# Side-chain swaps in a nanobody against FKBP2

The target, peptidyl-prolyl cis-trans isomerase FKBP2: MRLSWFRVLTVLSICLSAVATATGAEGKRKLQIGVKKRVDHCPIKSRKGDVLHMHYTGKLEDGTEFDSSLPQNQPFVFSLGTGQVIKGWDQGLLGMCEGEKRKLVIPSELGYGERGAPPKIPGGATLVFEVELLKIERRTEL

The starting nanobody, numbered sequentially along its chain: DVQLQASGGGSVQAGGSLRLSCVASQNIFMFYELGWYRQVPGSQRERVALIAFSSTYYAGSVEGRFTISRDNAKNSIYLQMNNLKPEDSAVYYCRARTLTEYWGQGTQVTVSS

The two are predicted to dock like this:
């Protein structure tokens, strides 16, 4: 009877301390840019301040679509590098040719962060965009 | 920098309606989480309504009475407020957020019984 209550209580307490210190210290993911369709003749490449006309489809990592310009067949039009879009777009759409298609894998640090944009975009979400650059508008009179 | 300008506040009797507008100085309304907040003097701002990617959220106290919408061509969001109550009296603020956050100036709503 004396020895049976010693053995059970001391074994499980050691495993918890090591696990709690290993979580989430570094967000190591960075923007990934894949070229899905190259363009042979590219006289100009997108730069900060250009107005871009884009088609896009946005998905979560599990493939759940949260937005697309394609159903309305209405290009999205915005000024590149000016904070009109998420940071992953402002960085990932630089140096792009008209007619080029890209895949962007955007970590949450370049998207909506830990807060997300509920309900469709949870906190910490990595975003996957497929984009097509239709037109570059550039003011060159300066 | 992006500037937000809220307008459309005013005085109305209980049961009445108002439509708030918020216009941005730049085309930011596609990817930003957009919303309306309200504040009574001496209290914290409270969330009223949000919109992101065709999804909406409403505080329980306004659900069924208020509708948030956006018009991306006009760089604007709206708050249609129906069946207003005295407890809806507050300064209303618009916000646009990604990692970066912008607030509009307030617009006063006063609902008399």
């Amino acid at each position: 009877m004396r020895l049976s209550w010693f053995r059970v209580l001391t074994v499980l307490s050691i495993c918890l301390s090591a696990v709690a210190t290993a979580t989430g210290a570094e967000g190591k993911r960075k923007l990934q840019i894949g070229v899905k369709k190259r363009v042979d003749h590219c006289p100009i490449k997108s730069r900060k301040g250009d107005v871009l006309h884009m088609h896009y489809t946005g998905k979560l990592e599990d493939g759940t679509e949260f937005d697309s310009s394609l159903p309305q067949n209405q290009p999205f039009v915005f000024s590149l590098g000016t904070g009109q879009v998420i940071k992953g777009w402002d960085q990932g759409l630089l140096g792009m040719c008209e007619g080029e298609k890209r895949k962007l894998v955007i970590p949450s640090e370049l998207g909506y962060g830990e807060r997300g944009a509920p309900p469709k975009i949870p906190g910490g979400a990595t975003l996957v965009f497929e984009v097509e650059l239709l037109k570059i508008e550039r003011r060159t009179e300066l | 920098d992006v500037q937000l300008q809220a307008s459309g506040g005013g005085s109305v009797q209980a049961g009445g309606s108002l439509r708030l507008s918020c216009v941005a100085s730049q085309n930011i309304f596609m990817f930003y989480e957009l919303g309306w907040y309200r504040q009574v003097p001496g209290s914290q701002r409270e969330r009223v309504a949000l919109i992101a990617f065709s999804s909406t959220y409403y505080a329980g106290s306004v659900e069924g009475r208020f509708t948030i919408s956006r018009d991306n061509a006009k760089n604007s969001i709206y708050l249609q407020m129906n069946n207003l109550k005295p407890e809806d009296s507050a300064v209303y603020y618009c916000r646009a957020r990604t990692l970066t956050e912008y607030w509009g100036q307030g617009t006063q709503v006063t609902v008399s019984s």

All structures and binding outcomes here are computed predictions, untested by experiment.

## Contacts across the CDR loops

Problem 1. Where does a binder with glutamate in place of Tyr32, isoleucine in place of Phe53 and aspartate in place of Arg97 stand against the starting design?

Solution. Far behind in predicted binding, with no reliable pose. In the original, Tyr32 (CDR1) and Arg97 (CDR3) hydrogen-bond to the target backbone at Gly83 and Gly116, respectively, while Phe53 (CDR2) lies against target Phe66, Asp67, Tyr112 and Ile121. No single swap can be blamed, and the start remains the current lead.

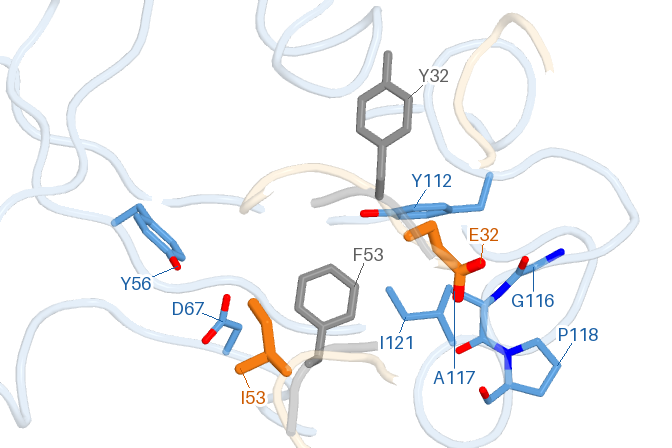
Isoleucine 53 and glutamate 32 overlaid on the earlier pose near target Asp67, Tyr112 and Ile121, with old side chains gray, new ones orange and target residues blue. Each close-up shows one of several predicted models, with close polar atoms joined by dashes; a bond that most other predictions lack is treated as absent in the text.

Problem 2. Would tyrosine in place of Leu99, in CDR3, hurt the binder's grip?

Solution. Yes, the predicted grip weakens sharply. Leu99 rests against target Glu109, whereas the variant finds no dependable placement. The larger ring may not fit this CDR3 as it stands.

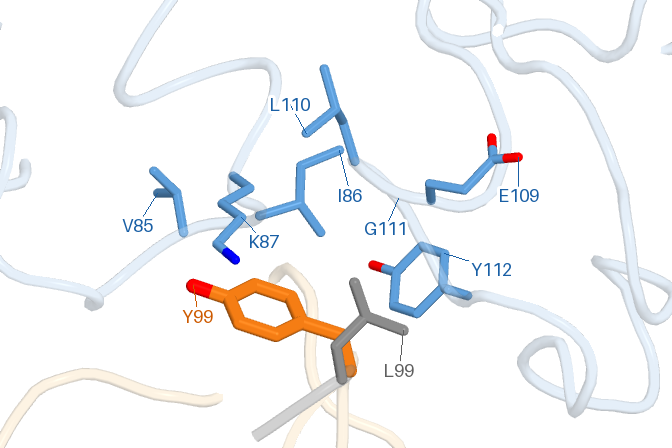
Tyrosine in place of Leu99, near target Lys87 and Glu109.

Problem 3. Does leucine in place of Met30, in CDR1, strengthen, weaken or preserve binding?

Solution. It weakens binding, by this estimate. Both hydrophobic side chains touch Phe76 on a target strand, so the contacts do not explain the loss.

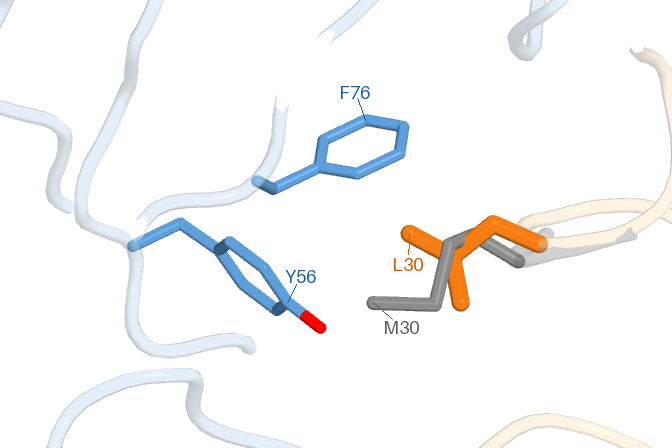
Leucine in place of Met30, beside target Tyr56 and Phe76.

Problem 4. Does tryptophan in place of Arg97 help or hurt?

Solution. It hurts predicted binding badly, leaving the pose uncertain. Arg97 lies against the like-charged target Arg115 but also hydrogen-bonds to the target's Gly116 backbone. Relieving the repulsion is apparently not enough by itself.

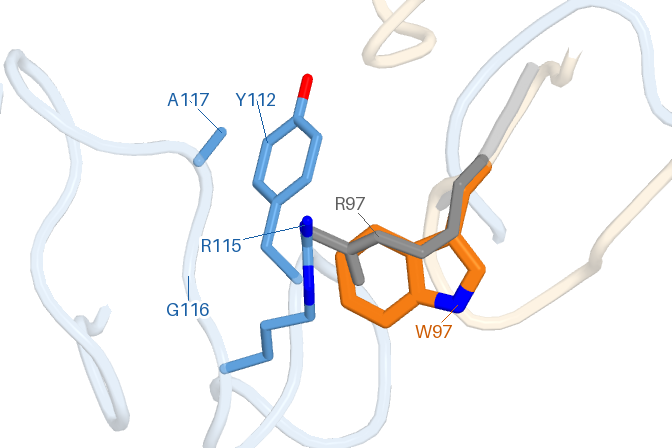
Tryptophan in place of Arg97, near target Arg115 and Gly116.

Problem 5. Before glycine in place of Thr98 goes on the order sheet, would it hurt binding?

Solution. Yes, predicted binding suffers greatly, and no convincing complex emerges. Thr98 sits against target Ile86 and Tyr112. Glycine has no side chain to fill that space and may also loosen CDR3.

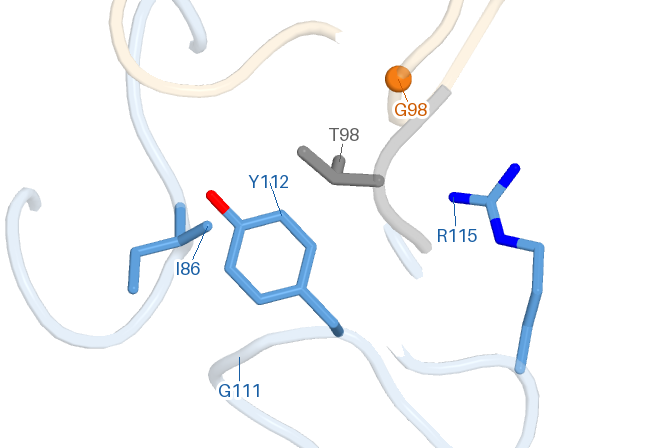
Glycine in place of Thr98, near target Ile86 and Tyr112.

## The pocket and its rim

Problem 6. Are arginine in place of Ile28, threonine in place of Phe31 and tryptophan in place of Thr100 together likely to strengthen binding?

Solution. No, predicted binding falls steeply, with no settled pose. Ile28 only grazes target Gly83 and Gln84, as Thr100 does target Lys87. Phe31, however, reaches from CDR1 into a hydrophobic pocket of target Tyr56, Phe76, Val85, Ile86, Trp89 and Phe129. Losing that ring is a plausible cause, though this step cannot isolate it.

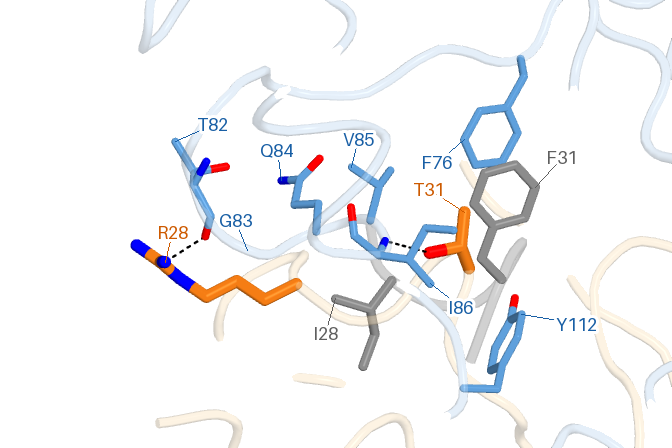
Threonine 31 and arginine 28 among target Phe76, Gln84, Val85 and Ile86.

Problem 7. With glutamate in place of Ala52, lysine in place of Arg95 and phenylalanine in place of Leu99, where does the binder stand?

Solution. Far behind the current lead, as modelled, and without a trustworthy pose. Originally Ala52 brushes target Ala117, Arg95 sits near target Arg115, and Leu99 meets target Glu109. Lysine keeps the positive charge and the other swaps add bulk, but their effects cannot be separated.

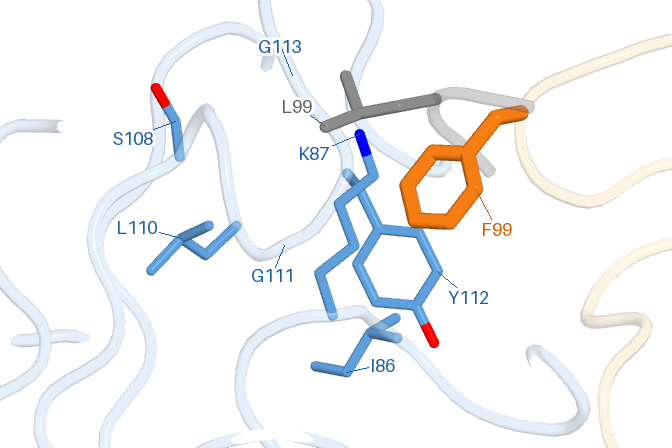
Phenylalanine in place of Leu99, near target Ile86, Lys87 and Gly111.

Problem 8. Would tryptophan in place of Arg97, leucine in place of Thr98 and tyrosine in place of Leu99 hurt the grip?

Solution. No, the predicted grip improves, and all three swaps enter the current lead. Trp97 lies against target Arg115, where an aromatic face suits the positive charge. Leu98 keeps threonine's contacts with target Ile86 and Tyr112, and its backbone hydrogen-bonds to target Arg115. Tyr99 trades target Glu109 for Ile86 and Lys87, hydrogen-bonding to the target backbone at Lys87 and Gly111. In CDR1, Met30 gains target Tyr56 while Phe31 loses target Phe76.

Trp97 and Tyr99 each fare badly alone, so these CDR3 residues seem to depend on one another. Leu98 is never tested alone and cannot take sole credit.

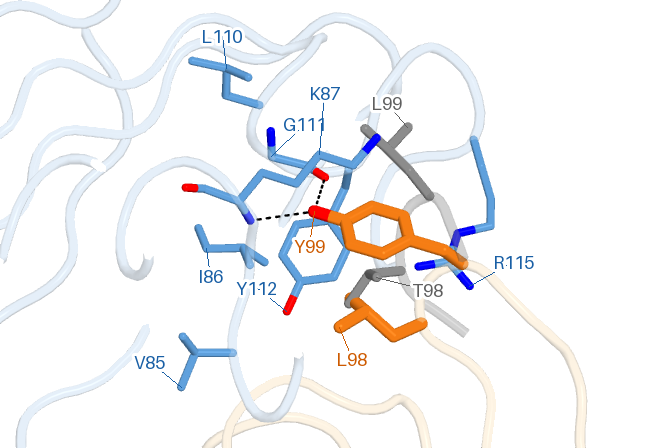
Tyrosine 99 and leucine 98 beside target Ile86, Lys87, Tyr112 and Arg115.

Problem 9. Does aspartate in place of Phe53 strengthen, weaken or preserve binding?

Solution. It weakens it severely, by this estimate, and no credible pose remains. Phe53 covers the target's largely hydrophobic patch of Phe66, Tyr112 and Ile121, along with Asp67. Aspartate probably loses that coverage while bringing negative charge near target Asp67.

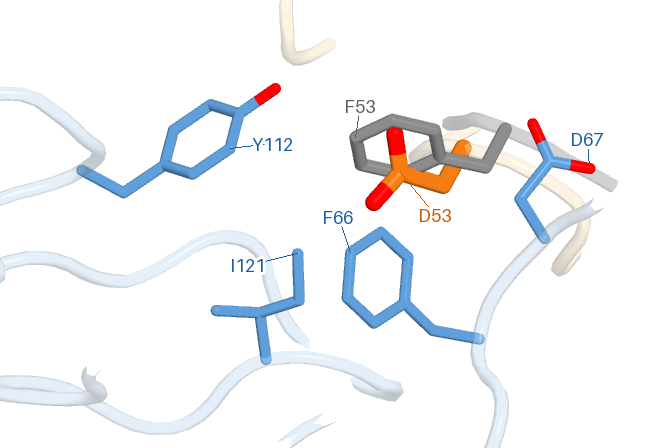
Aspartate in place of Phe53, overlaid on the earlier pose near target Phe66, Asp67, Tyr112 and Ile121.

Problem 10. Does proline in place of Tyr99 help or hurt?

Solution. It hurts heavily in the prediction, which cannot place the binder securely. Proline has neither a hydroxyl nor a backbone NH, so it probably cannot reproduce tyrosine's hydrogen bonds to target Lys87 and Gly111.

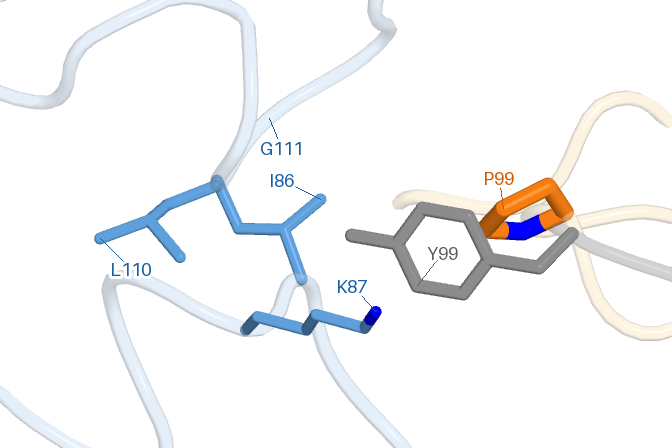
Proline in place of Tyr99, near target Lys87 and Gly111.

## CDR1 and the CDR3 tip

Problem 11. Before tryptophan in place of Met30 is ordered, would it hurt binding?

Solution. Yes, predicted binding suffers. Met30 touches target Tyr56, Phe76 and Trp89, but tryptophan keeps only Phe76. Neighbouring Phe31 regains target Phe76 and loses target Phe129, suggesting that the bulky ring shifts CDR1 in the pocket.

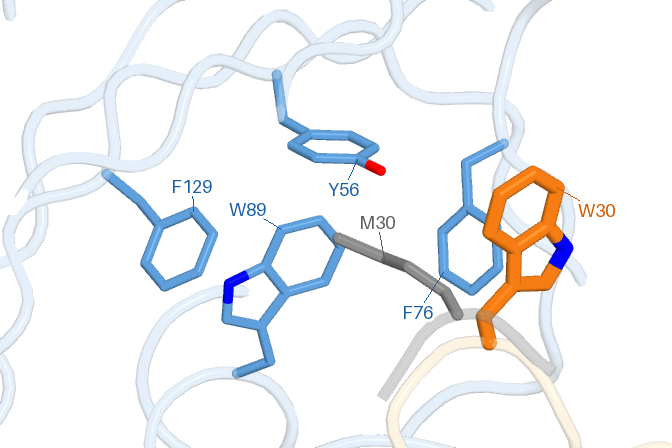
Tryptophan in place of Met30, near target Tyr56, Phe76 and Trp89.

Problem 12. Is leucine in place of Phe31 likely to strengthen binding?

Solution. No, a large loss is predicted, with the pose in doubt. Phe31 nestles among target Val85, Ile86, Trp89 and Phe129, and its backbone hydrogen-bonds to target Tyr112. Leucine is also hydrophobic, so the ring's size and shape probably matter.

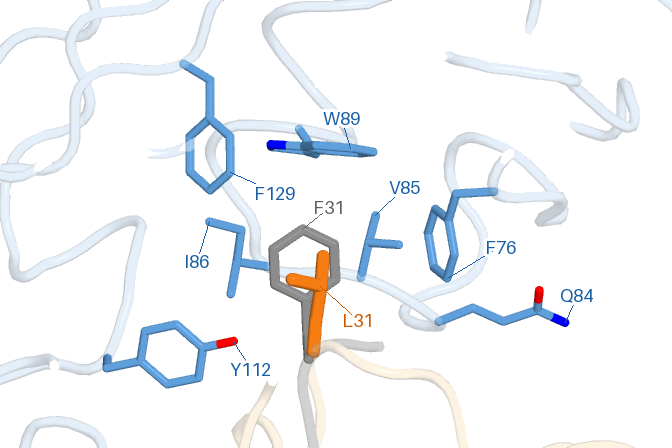
Leucine in place of Phe31, among target Val85, Ile86, Trp89 and Phe129.

Problem 13. Where do threonine in place of Asn27, phenylalanine in place of Tyr32 and serine in place of Tyr99 leave the binder?

Solution. Far behind the current lead in predicted binding, with no firm pose. Asn27 hydrogen-bonds to the target's Val77 backbone, while Tyr32 now only skims target Gly83 and Gln84. Serine may be too short to replace Tyr99 against target Ile86 and Lys87, but any of the swaps could contribute.

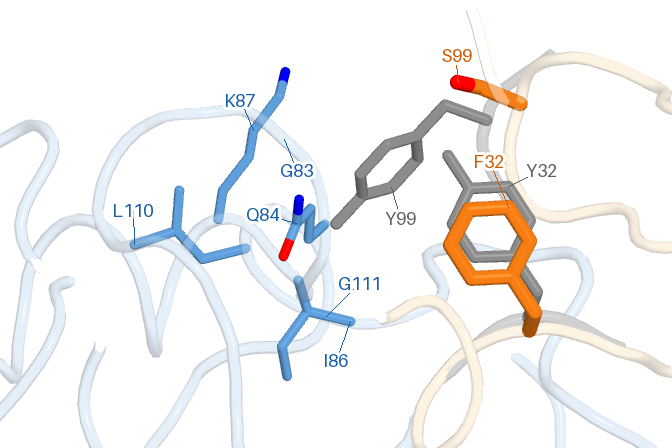
Serine 99 and phenylalanine 32 near target Gly83, Gln84, Lys87 and Gly111.

Problem 14. Would tryptophan in place of Tyr99 hurt the grip?

Solution. Yes, the modelled grip weakens drastically and the placement becomes unreliable. Tryptophan is aromatic but larger and lacks the hydroxyl, so it may not match tyrosine's fit and hydrogen bonding at target Lys87 and Gly111.

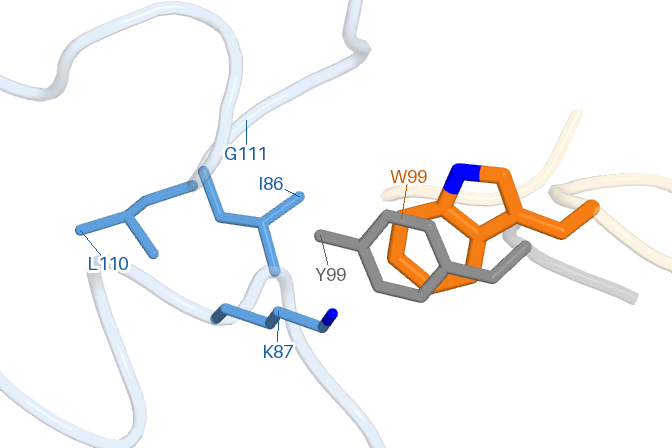
Tryptophan in place of Tyr99, near target Ile86, Lys87 and Gly111.

Problem 15. Does alanine in place of Ile28, in CDR1, strengthen, weaken or preserve binding?

Solution. It strengthens binding, by this estimate, and joins the current lead. Ile28 makes no consistent contact, whereas alanine tucks against target Phe76, Phe78 and Gln84. The smaller side chain probably lets the loop settle closer. Trp97 also gains target Tyr112, although Asn27 loses its hydrogen bond to target Val77.

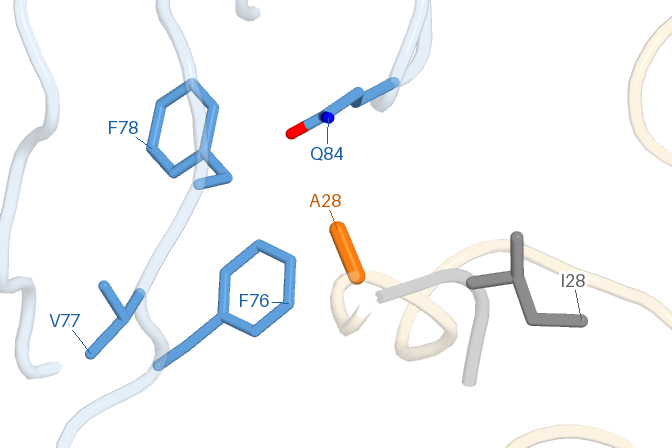
Alanine in place of Ile28 near target Phe76, Phe78 and Gln84, with the old binder overlaid on the new pose.

Problem 16. Do tryptophan in place of Phe31, histidine in place of Ser54 and phenylalanine in place of Tyr99 help or hurt?

Solution. They hurt predicted binding greatly, and no clear pose results. Ser54, in CDR2, has no lasting target contact to lose. Tryptophan may overfill the pocket at target Trp89 and Phe129, and phenylalanine removes the hydroxyl from the residue bonded to target Lys87 and Gly111. The individual effects remain unresolved.

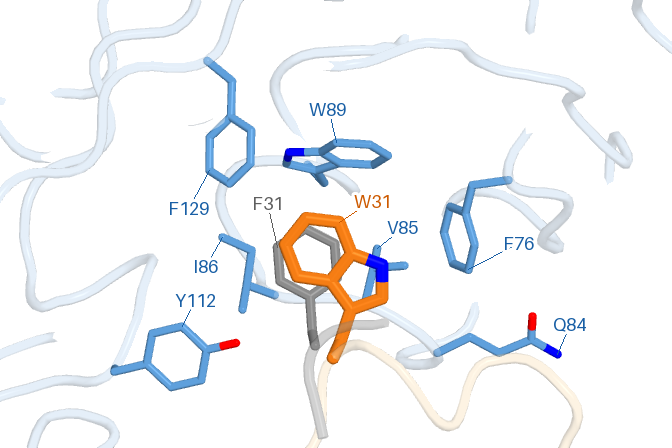
Tryptophan in place of Phe31, among target Val85, Trp89 and Phe129.

Problem 17. Before leucine in place of Met30 is ordered for the current lead, would it hurt binding?

Solution. No, it is predicted to help, and it is kept. Both residues touch target Tyr56, Phe76 and Trp89, so the contacts alone do not explain the gain. The same swap loses ground in step 3, where it reaches only target Phe76. The intervening swaps may have seated CDR1 in a way that suits leucine.

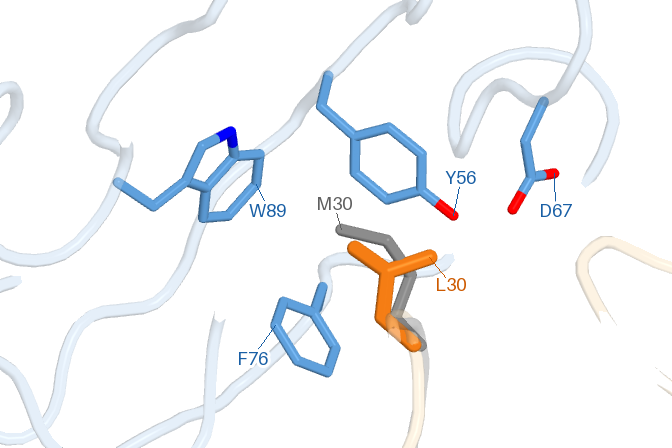
Leucine in place of Met30, beside target Tyr56, Phe76 and Trp89.

## What FKBP2 asks of a binder

The best design carries Ala28, Leu30, Trp97, Leu98 and Tyr99. It has a confidently modelled interface and far better predicted binding than the start.

Its sequence: DVQLQASGGGSVQAGGSLRLSCVASQNAFLFYELGWYRQVPGSQRERVALIAFSSTYYAGSVEGRFTISRDNAKNSIYLQMNNLKPEDSAVYYCRAWLYTEYWGQGTQVTVSS

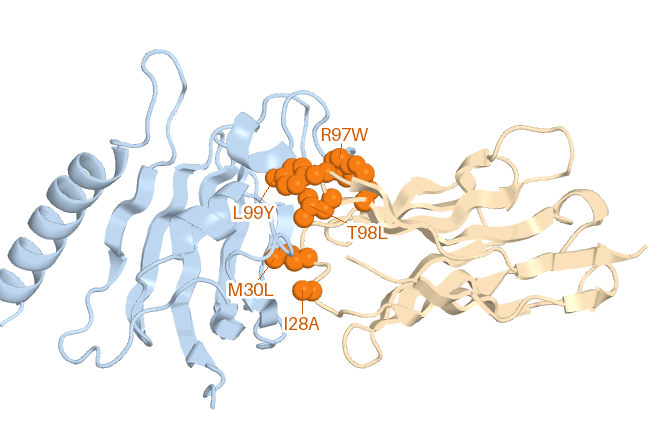
The final complex, with the target pale blue, the binder pale orange and side chains that differ from the start as orange spheres.

In the pocket, the predictions favor phenylalanine at binder position 31, against target Val85, Ile86, Trp89, Tyr112 and Phe129. Beside it they favor a small residue at 28 and, in this setting, leucine at 30. In CDR2 they favor keeping Phe53 over target Phe66 and Ile121.

In CDR3 they favor Trp97, Leu98 and Tyr99 as a set: an aromatic face for target Arg115, an aliphatic side chain that ends up against target Val85, and a tyrosine that hydrogen-bonds to the target backbone. Binder Glu33 also forms a salt bridge with target Arg115, though no step tests it.

The predictions argue against tryptophan at 30, leucine at 31, aspartate at 53, glycine at 98, and replacing Tyr99 once its neighbours are in place. They also caution against discarding a swap for good, since its value can change with the surrounding residues.